Minibinder variants against a Bacteroidota phage tail protein

Target, a phage tail protein from Bacteroidota (possibly a single domain): MANINITSSECAWAHFEVKLLSKVIKGLKGFSTKKTVESEHIYGAGNEPIDIMKGNTKYEGNIKLLGFEADALNRAAQIAGYDDITEVPHELIVITISYKKKAGEKINTIVTSGVQFTEDGFEMEQGAKNREVTLPYIAMSRRMI

Starting binder, 72 residues: SDERYALMSDKEFDRLLNDPNITIEDLVNIGHILWDLLFEAMRKGDKRMEERIERRLDKVYDAIDRKEEEEQ

This is the structural model for those sequences.
């Protein structure tokens, strides 16, 4: 199961926490996570492959927030001394996701470490406080618990 | 106290979530409190409390979705 996409409308519940130093920003909407491993055929003198080589591993995903939650995340970055969440070094950010696909099943937990957000979720329009915002990220590691 | 969201009657909880003055931020906060209580119930192995809280979380998520539609 390389990709996990969970939203409040697609499964029972999701809960995530974005930890930035001593600050924790919580969310209830959704998330996705994806692991990609680059693989290529290796060729010799002929036209048939002689091996398959694994390349880089890539962790990426997104979290879905309400506008006021995204604002809180960017404000936590500002209190920490950064312009917005995209400027916070990845070493400082961990995302912990707890989710349940069906009622009565155990809760699954995913810890994503070394998180670099690639968009800040800023919107030019006033009054987007309750609008759903998707924040994409890349990450150094992912661990299922 | 935060524990009241797990202990109040189902009728009281439903009335709370359907209060016309409740905000999306209030509902989200209730959701977070219920998640904390769920983790506590899981640590204690209290299956009845787990199931009770799970049903209430379903209602909170539904209420948030309805409020989003009304306000957007």
């Amino acid at each position: 199961m390389a990709n996990i996409n969970i939203t409040s409308s697609e499964c029972a519940w999701a809960h995530f926490e974005v930890k930035l130093l001593s600050k924790v920003i919580k969310g209830l909407k959704g998330f996705s996570t994806k692991k990609t491993v680059e693989s290529e055929h290796i060729y010799g003198a002929g036209n048939e492959p002689i091996d398959i080589m694994k390349g880089n591993t890539k962790y990426e995903g997104n979290i879905k927030l309400l506008g006021f939650e995204a604002d809180a995340l960017n404000r936590a970055a500002q209190i920490a001394g950064y312009d917005d969440i995209t400027e916070v070094p990845h070493e400082l950010i961990v995302i912990t996701i707890s989710y349940k696909k069906k009622a009565g099943e155990k809760i699954n937990t995913i810890v994503t470490s070394g998180v670099q957000f690639t968009e800040d979720g800023f919107e030019m329009e006033q009054g987007a406080k309750n609008r759903e915002v998707t924040l994409p990220y890349i990450a150094m590691s992912r661990r299922m618990i | 106290s935060d524990e009241r969201y797990a202990l109040m009657s189902d009728k009281e909880f439903d009335r709370l979530l359907n209060d016309p003055n409740i905000t999306i931020e209030d509902l989200v906060n209730i959701g977070h409190i219920l998640w904390d209580l769920l983790f506590e119930a899981m640590r204690k192995g209290d299956k009845r409390m787990e199931e009770r809280i799970e049903r209430r979380l379903d209602k909170v998520y539904d209420a948030i979705d309805r409020k989003e539609e009304e306000e957007q």

The binder meets a site made mostly of strands and loops. Its helix 3 runs from target Asn130 and Phe68, across Lys26 to Leu28, to Trp13, His15 and Ile107. Its helix 4 also covers target Trp13 and pairs acidic side chains with target Lys100 and Lys29. All structures and binding outcomes here are computed predictions, not measurements. Mutations are made in the binder, always on the reference, meaning the best design so far.

Mutant 1. D58V replaces a helix 4 aspartate that lies against target Trp13 and hydrogen-bonds to it. Judged against the reference, D58V confers diminished predicted binding, and it is dropped. The mutant cannot be placed reliably on the target. Valine's side chain cannot hydrogen-bond, which may explain the loss.

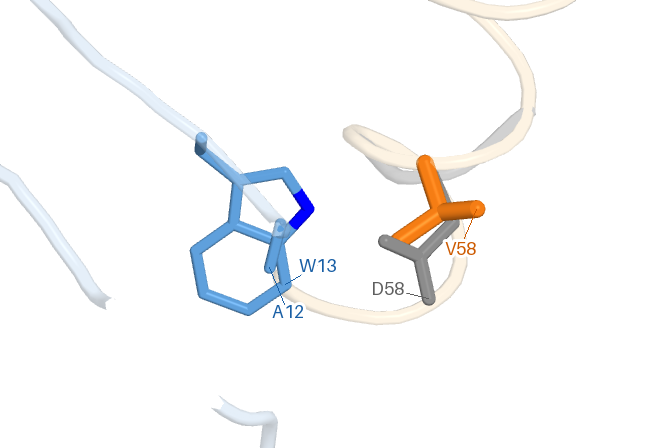
D58V overlaid on the reference pose near target Ala12 and Trp13, with the old side chain gray, the new one orange and target residues blue. Throughout, dashed lines are the polar contacts of just the one model drawn; some don't hold up in repeat predictions, and the text doesn't count them.

Mutant 2. V28A shortens a helix 3 side chain that rests on target Phe68. All told, the variant is predicted to bind more strongly, and it becomes the reference. Ala28 still touches Phe68, and binder His32 gains a hydrogen bond to target Glu69. The smaller residue may let the helix settle more comfortably.

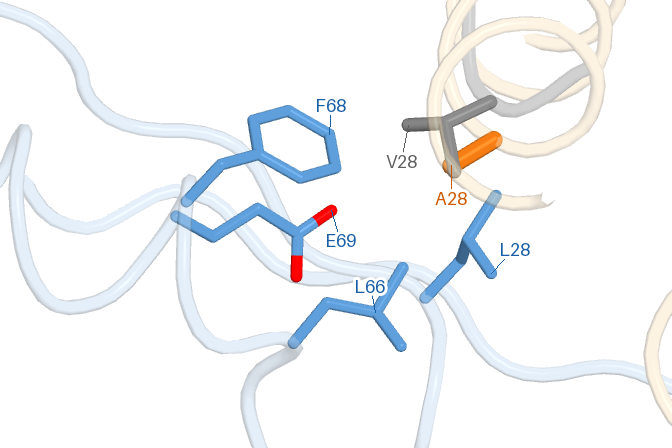
V28A with target Leu28, Leu66, Phe68 and Glu69.

Mutant 3. D36I and F39Y alter helix 3, where Asp36 forms a salt bridge with target Lys26, close to the like-charged Glu17, and Phe39 touches target Ser98. The variant is expected to bind far worse and is set aside. No dependable bound structure emerges. The lost charge pair, the added hydroxyl or both could be responsible.

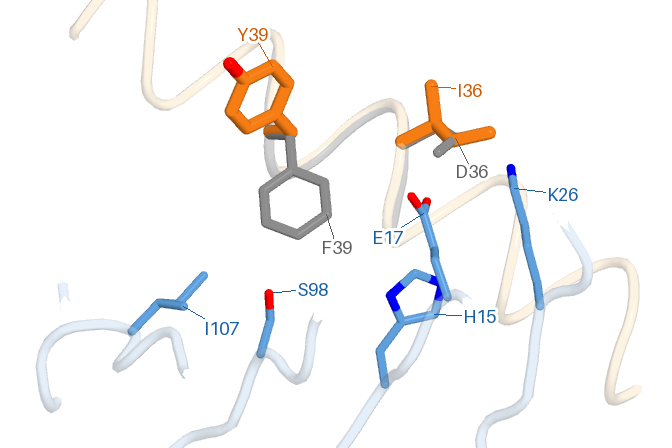
D36I and F39Y overlaid on the reference pose, with target His15, Glu17, Lys26, Ser98 and Ile107.

Mutant 4. E51R reverses the charge of a helix 4 residue with no persistent target contact. Against the reference, it confers essentially no change in predicted binding, so Glu51 stays. Arg51 finds no lasting partner either, which probably explains the tolerance.

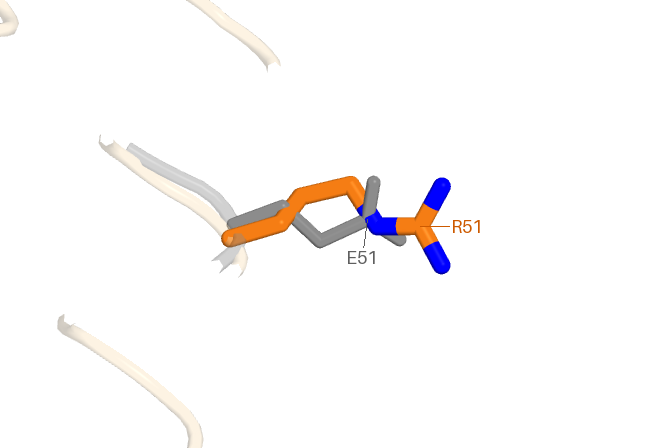
E51R, with no target residue near enough to draw.

Mutant 5. E25D shortens a helix 3 glutamate lying on target Phe68, and D58L replaces the aspartate bonded to target Trp13. Overall, the variant is modelled to bind much more weakly and is not kept. Its placement is uncertain. Leucine, like valine, gives up the hydrogen bond, though Asp25 may share the blame.

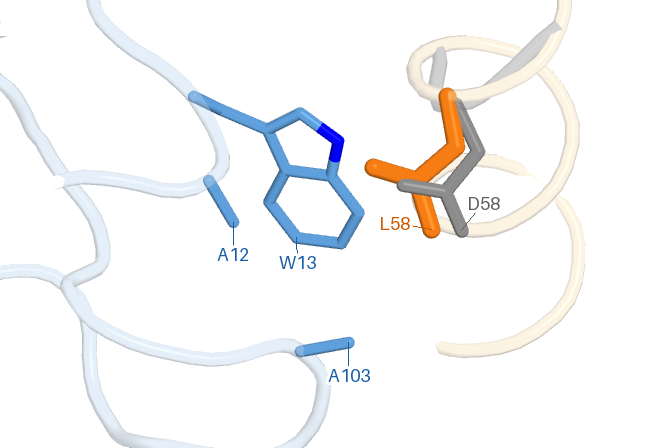
D58L overlaid on the reference pose, with target Ala12, Trp13 and Ala103.

Mutant 6. E25Q neutralizes the glutamate on target Phe68, while W35T replaces a helix 3 tryptophan spanning target Trp13, Ala14, His15, Ser98 and Ile107. The variant binds far worse in the prediction, and the reference stands. No convincing complex results. Threonine probably cannot fill the indole's space, but the mutations are not separated.

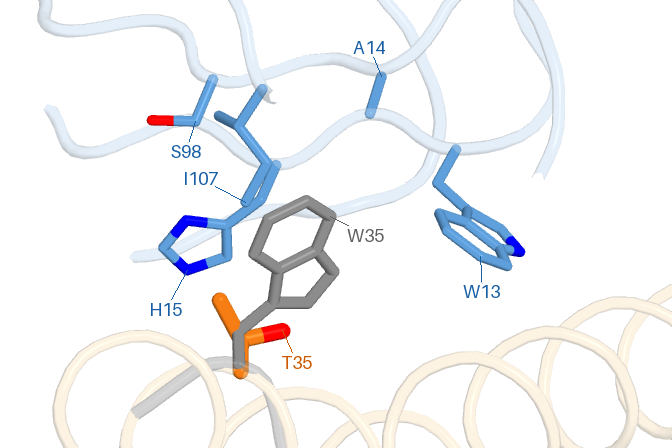
W35T overlaid on the reference pose, with target Trp13, Ala14, His15, Ser98 and Ile107.

Mutant 7. F39D puts an acid where a ring touches target Ser98, and D58G removes the side chain bonded to target Trp13. Relative to the reference, the pair greatly diminishes computed binding and is discarded. The new contacts cannot be assigned. Lost packing, a lost hydrogen bond and glycine's tendency to loosen helices are all plausible causes.

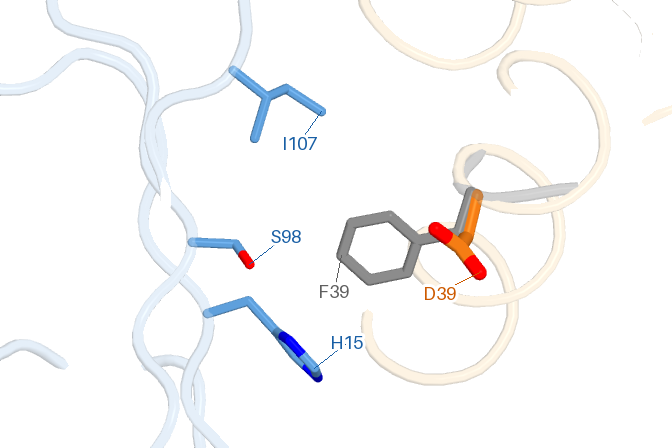
F39D overlaid on the reference pose, with target His15, Ser98 and Ile107.

Mutant 8. W35F alone substitutes a smaller aromatic for the tryptophan that reaches from target Trp13 to Ile107. All told, the variant is predicted to bind much more weakly, so Trp35 stays. No trustworthy pose is found. Aromatic character is apparently insufficient, and the site seems to need the indole's size and shape.

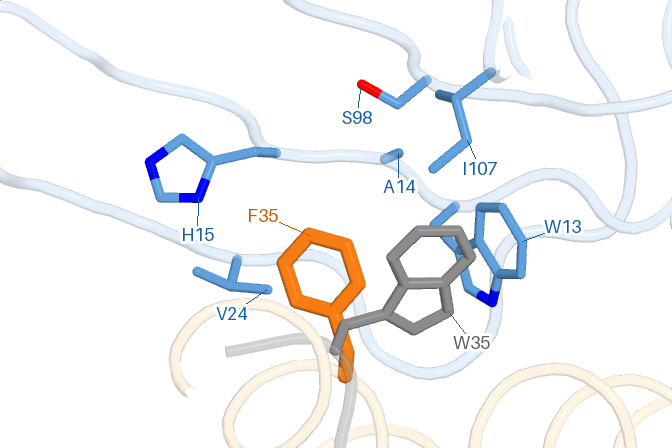
W35F with target Trp13, Ala14, His15, Val24, Ser98 and Ile107.

Mutant 9. L38K replaces a helix 3 leucine on target Ile107, and E54R replaces a helix 4 glutamate that touches target Trp13 and pairs with Lys100. The variant is expected to bind far worse and is dropped. Its bound arrangement is unresolved. Lysine is likely a poor neighbour for isoleucine, and arginine could repel Lys100.

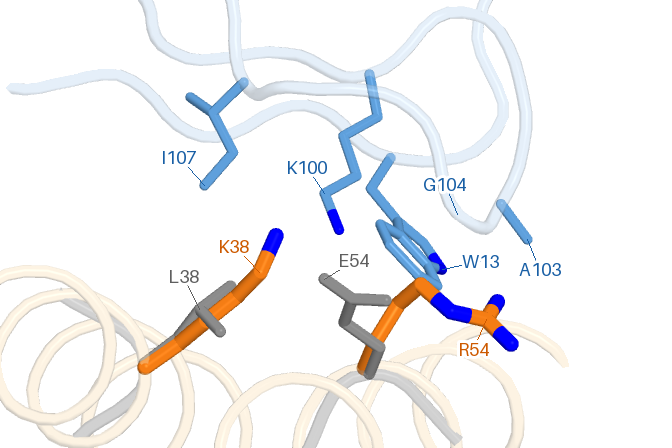
L38K and E54R overlaid on the reference pose, with target Trp13, Lys100 and Ile107.

Mutant 10. H32M replaces the helix 3 histidine that lies along target Lys26, Gly27 and Leu28 and bonds to Glu69, while D58W replaces the aspartate at target Trp13. Judged against the reference, the pair confers diminished modelled binding and is not kept. No reliable pose emerges. Both original hydrogen bonds are probably lost, and hydrophobic bulk does not appear to compensate.

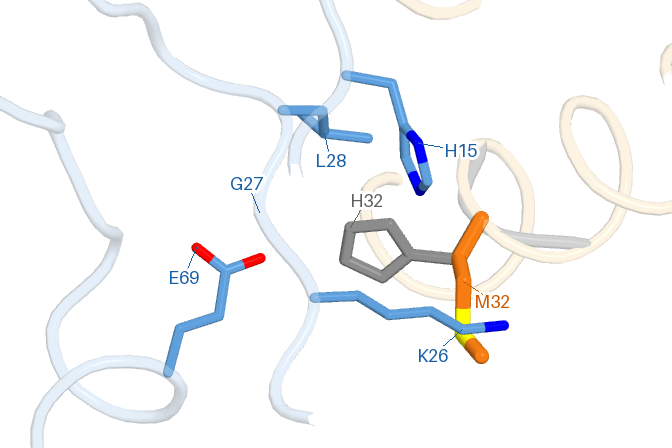
H32M overlaid on the reference pose, with target Lys26, Gly27, Leu28 and Glu69.

Mutant 11. F39Q replaces the ring on target Ser98, and L57K replaces a helix 4 leucine against target Trp13. Taken together, they give much weaker predicted binding, and the reference holds. The model cannot settle on a complex. Both mutations put polar groups at hydrophobic positions, where shedding water would likely be costly.

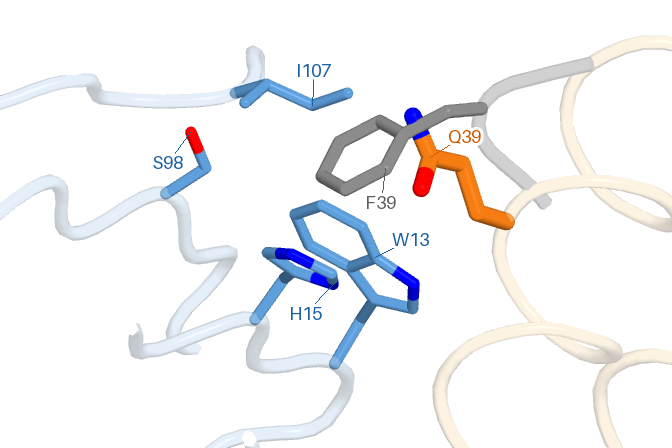
F39Q with target Trp13, His15, Ser98 and Ile107.

Mutant 12. I24L changes a helix 3 residue touching target Leu66 and Asn130, and H32Y changes the histidine that covers target Lys26 to Leu28 and bonds to Glu69. The variant is expected to bind better and becomes the reference. Leu24 retains only Asn130, while Tyr32 preserves the histidine's contacts. Binder Glu68 now touches target Leu66, and binder Asp36 is no longer close to target Glu17. A larger ring that still hydrogen-bonds may help, but neither mutation is tested alone.

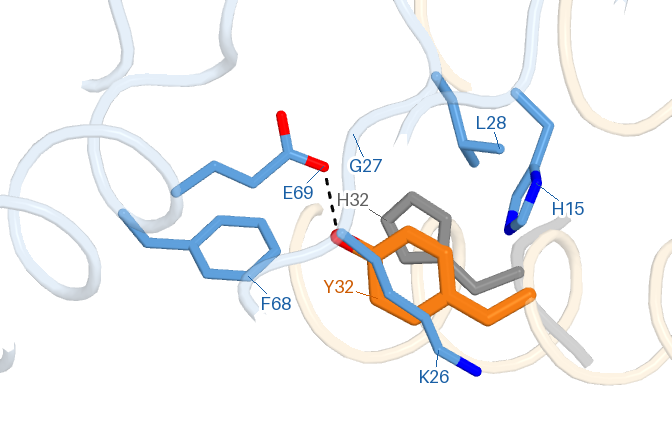
H32Y with target His15, Lys26, Gly27, Leu28, Phe68 and Glu69.

Mutant 13. R4K changes a helix 1 residue with no stable target contact, and M42E replaces a helix 3 methionine resting on target Ile107. Compared with the reference, the pair confers greatly improved predicted binding, and both are carried forward. Glu42 lies against target Lys106 and Ile107 and hydrogen-bonds to the Ile107 backbone, while Lys4 stays unengaged. Binder Glu50 gains a salt bridge to target Lys100, and binder Glu54 a backbone hydrogen bond with target Trp13. The contacts suggest that Glu42 anchors this end of the interface, although its effect is not isolated.

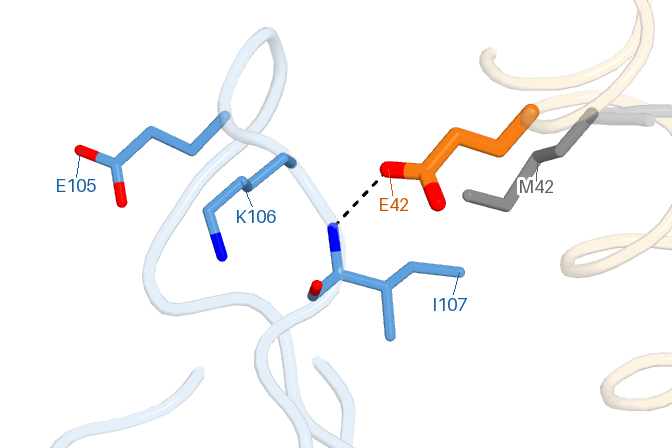
M42E with target Glu105, Lys106 and Ile107.

Mutant 14. F39Y adds a hydroxyl to the ring now touching target His15, Ser98 and Ile107, and E42F replaces the glutamate bonded to the Ile107 backbone. Overall, the variant is computed to bind much more weakly and is discarded. Its position on the target is uncertain. Phe42 cannot make the glutamate's hydrogen bond, and Tyr39, also present in mutant 3, may crowd its site.

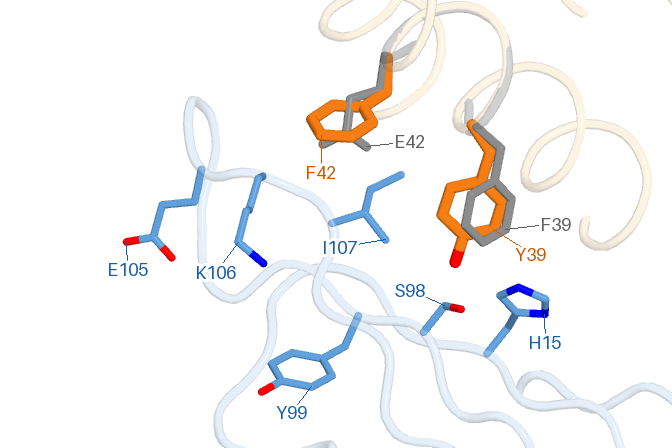
F39Y and E42F overlaid on the reference pose, with target His15, Ser98, Lys106 and Ile107.

Mutant 15. E54D shortens the glutamate linking target Trp13 and Lys100, and I64D replaces a helix 4 isoleucine that only grazes target Leu28, Lys29 and Leu66. The variant binds far worse by prediction and is set aside. No credible pose results. Asp54 may fall short of Lys100, and Asp64 may disturb the helix or its largely nonpolar surroundings.

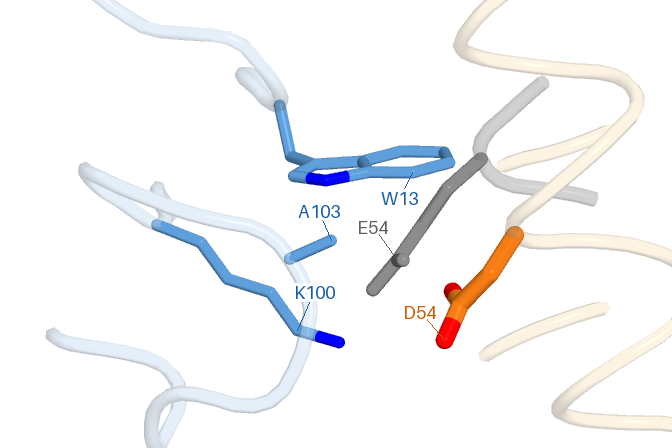
E54D with target Trp13, Lys100 and Ala103.

Mutant 16. A28V and Y32H restore starting residues. Ala28 touches target Phe68, while Tyr32 covers target Lys26 to Leu28 and bonds to Glu69 and the Lys26 backbone. Judged against the reference, the pair confers diminished predicted binding and is dropped. Both positions keep their packing, but His32 bonds to target His15 instead. Binder Asp36 loses its bridge to target Lys26, and binder Glu68 stops packing against target Lys29 and nears the like-charged Glu132. As in mutant 2, the size of residue 28 may influence which partners residue 32 reaches.

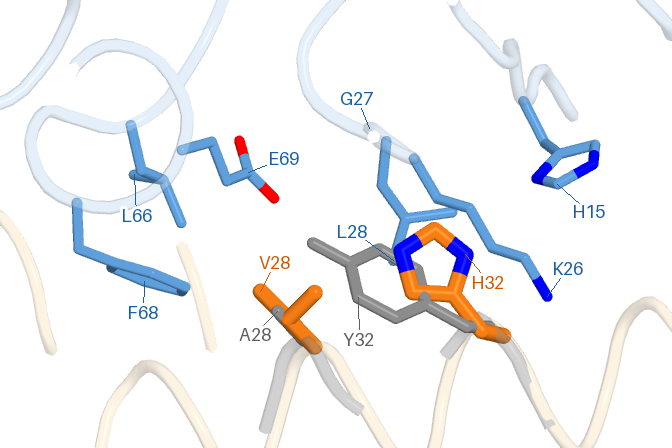
A28V and Y32H with target His15, Lys26, Leu28, Phe68 and Glu69.

Mutant 17. A28I enlarges the residue on target Phe68, and E50L replaces the helix 4 glutamate paired with target Lys100. All told, the variant is modelled to bind much more weakly, and the reference stands. Binder Ile28 and Leu24 both pick up target Leu66, but Leu50 has no steady partner, and binder Glu54 loses its backbone hydrogen bond with target Trp13. Lost polar contacts, bulk at position 28 or both seem to outweigh the added packing.

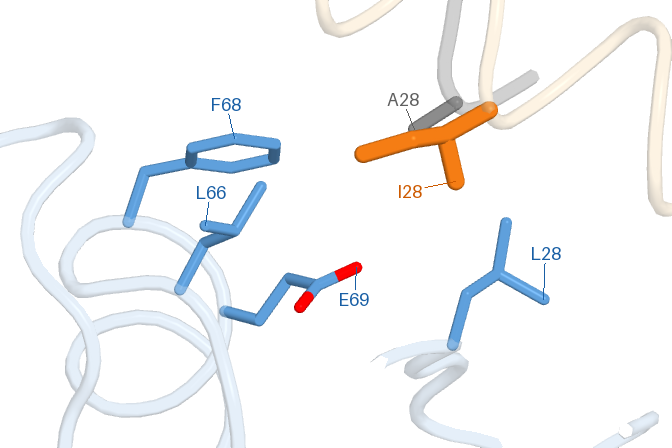
A28I with target Leu28, Leu66, Phe68 and Glu69.

Mutant 18. E68W replaces a helix 4 glutamate that touches target Leu66 and forms a salt bridge with Lys29. The variant is expected to bind worse, so Glu68 stays. Trp68 leaves Lys29 and spreads over target Leu66, Asn130, Arg131 and Glu132. Binder Glu54 trades its backbone hydrogen bond with target Trp13 for contact with Ala103 and a bond to the Gly104 backbone. The broader packing apparently does not repay the lost charge pair.

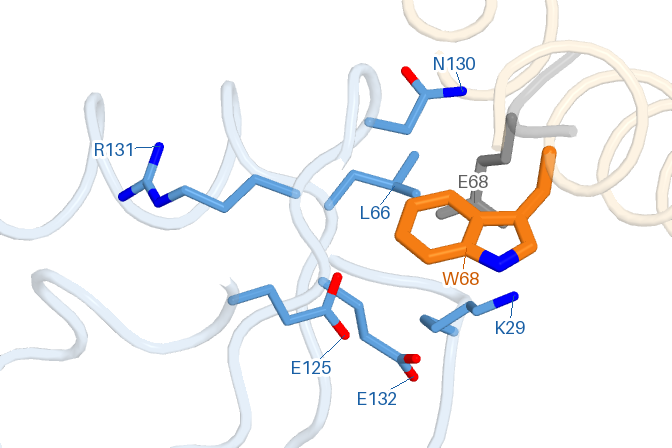
E68W with target Lys29, Leu66, Asn130, Arg131 and Glu132.

The best design is mutant 13, which carries R4K, I24L, V28A, H32Y and M42E. It is predicted to bind far better than the start, and its interface is modelled with confidence.

Final binder: SDEKYALMSDKEFDRLLNDPNITLEDLANIGYILWDLLFEAERKGDKRMEERIERRLDKVYDAIDRKEEEEQ

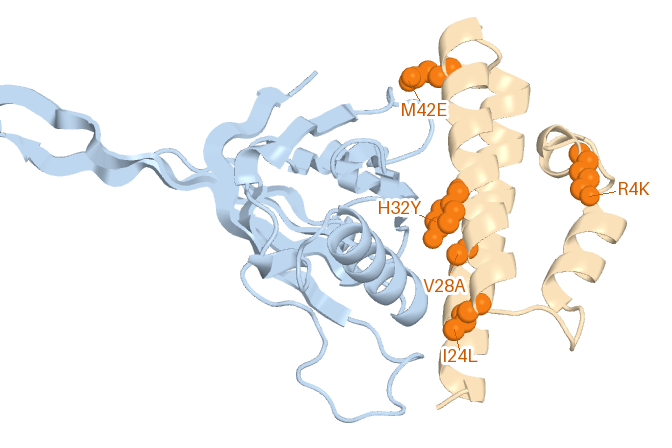
The final complex, with the target pale blue, the binder pale orange and side chains that differ from the start as orange spheres.

The predictions favor a hydrophobic centre around target Trp13, His15 and Ile107. Binder Trp35 has the clearest support, since even phenylalanine cannot replace it. Leu38, Phe39 and Leu57 appear best left nonpolar, though that evidence comes from double mutants. Binder Tyr61 also lies on target Trp13 but is never varied. Beside this centre, binder Asp58 is favored, probably for its hydrogen bond to Trp13. Toward target Phe68 and Glu69, the preferred combination is a small residue at binder position 28 and a hydrogen-bonding ring such as tyrosine at 32.

Around the edge, the predictions favor acidic binder side chains: Glu42 at the target's Ile107 backbone, Glu50 and Glu54 at its Lys100, Asp36 at its Lys26, and Asp65 and Glu68 at its Lys29. They argue against shrinking Trp35, enlarging Ala28, putting charge into the hydrophobic centre, or trading these polar contacts for nonpolar bulk.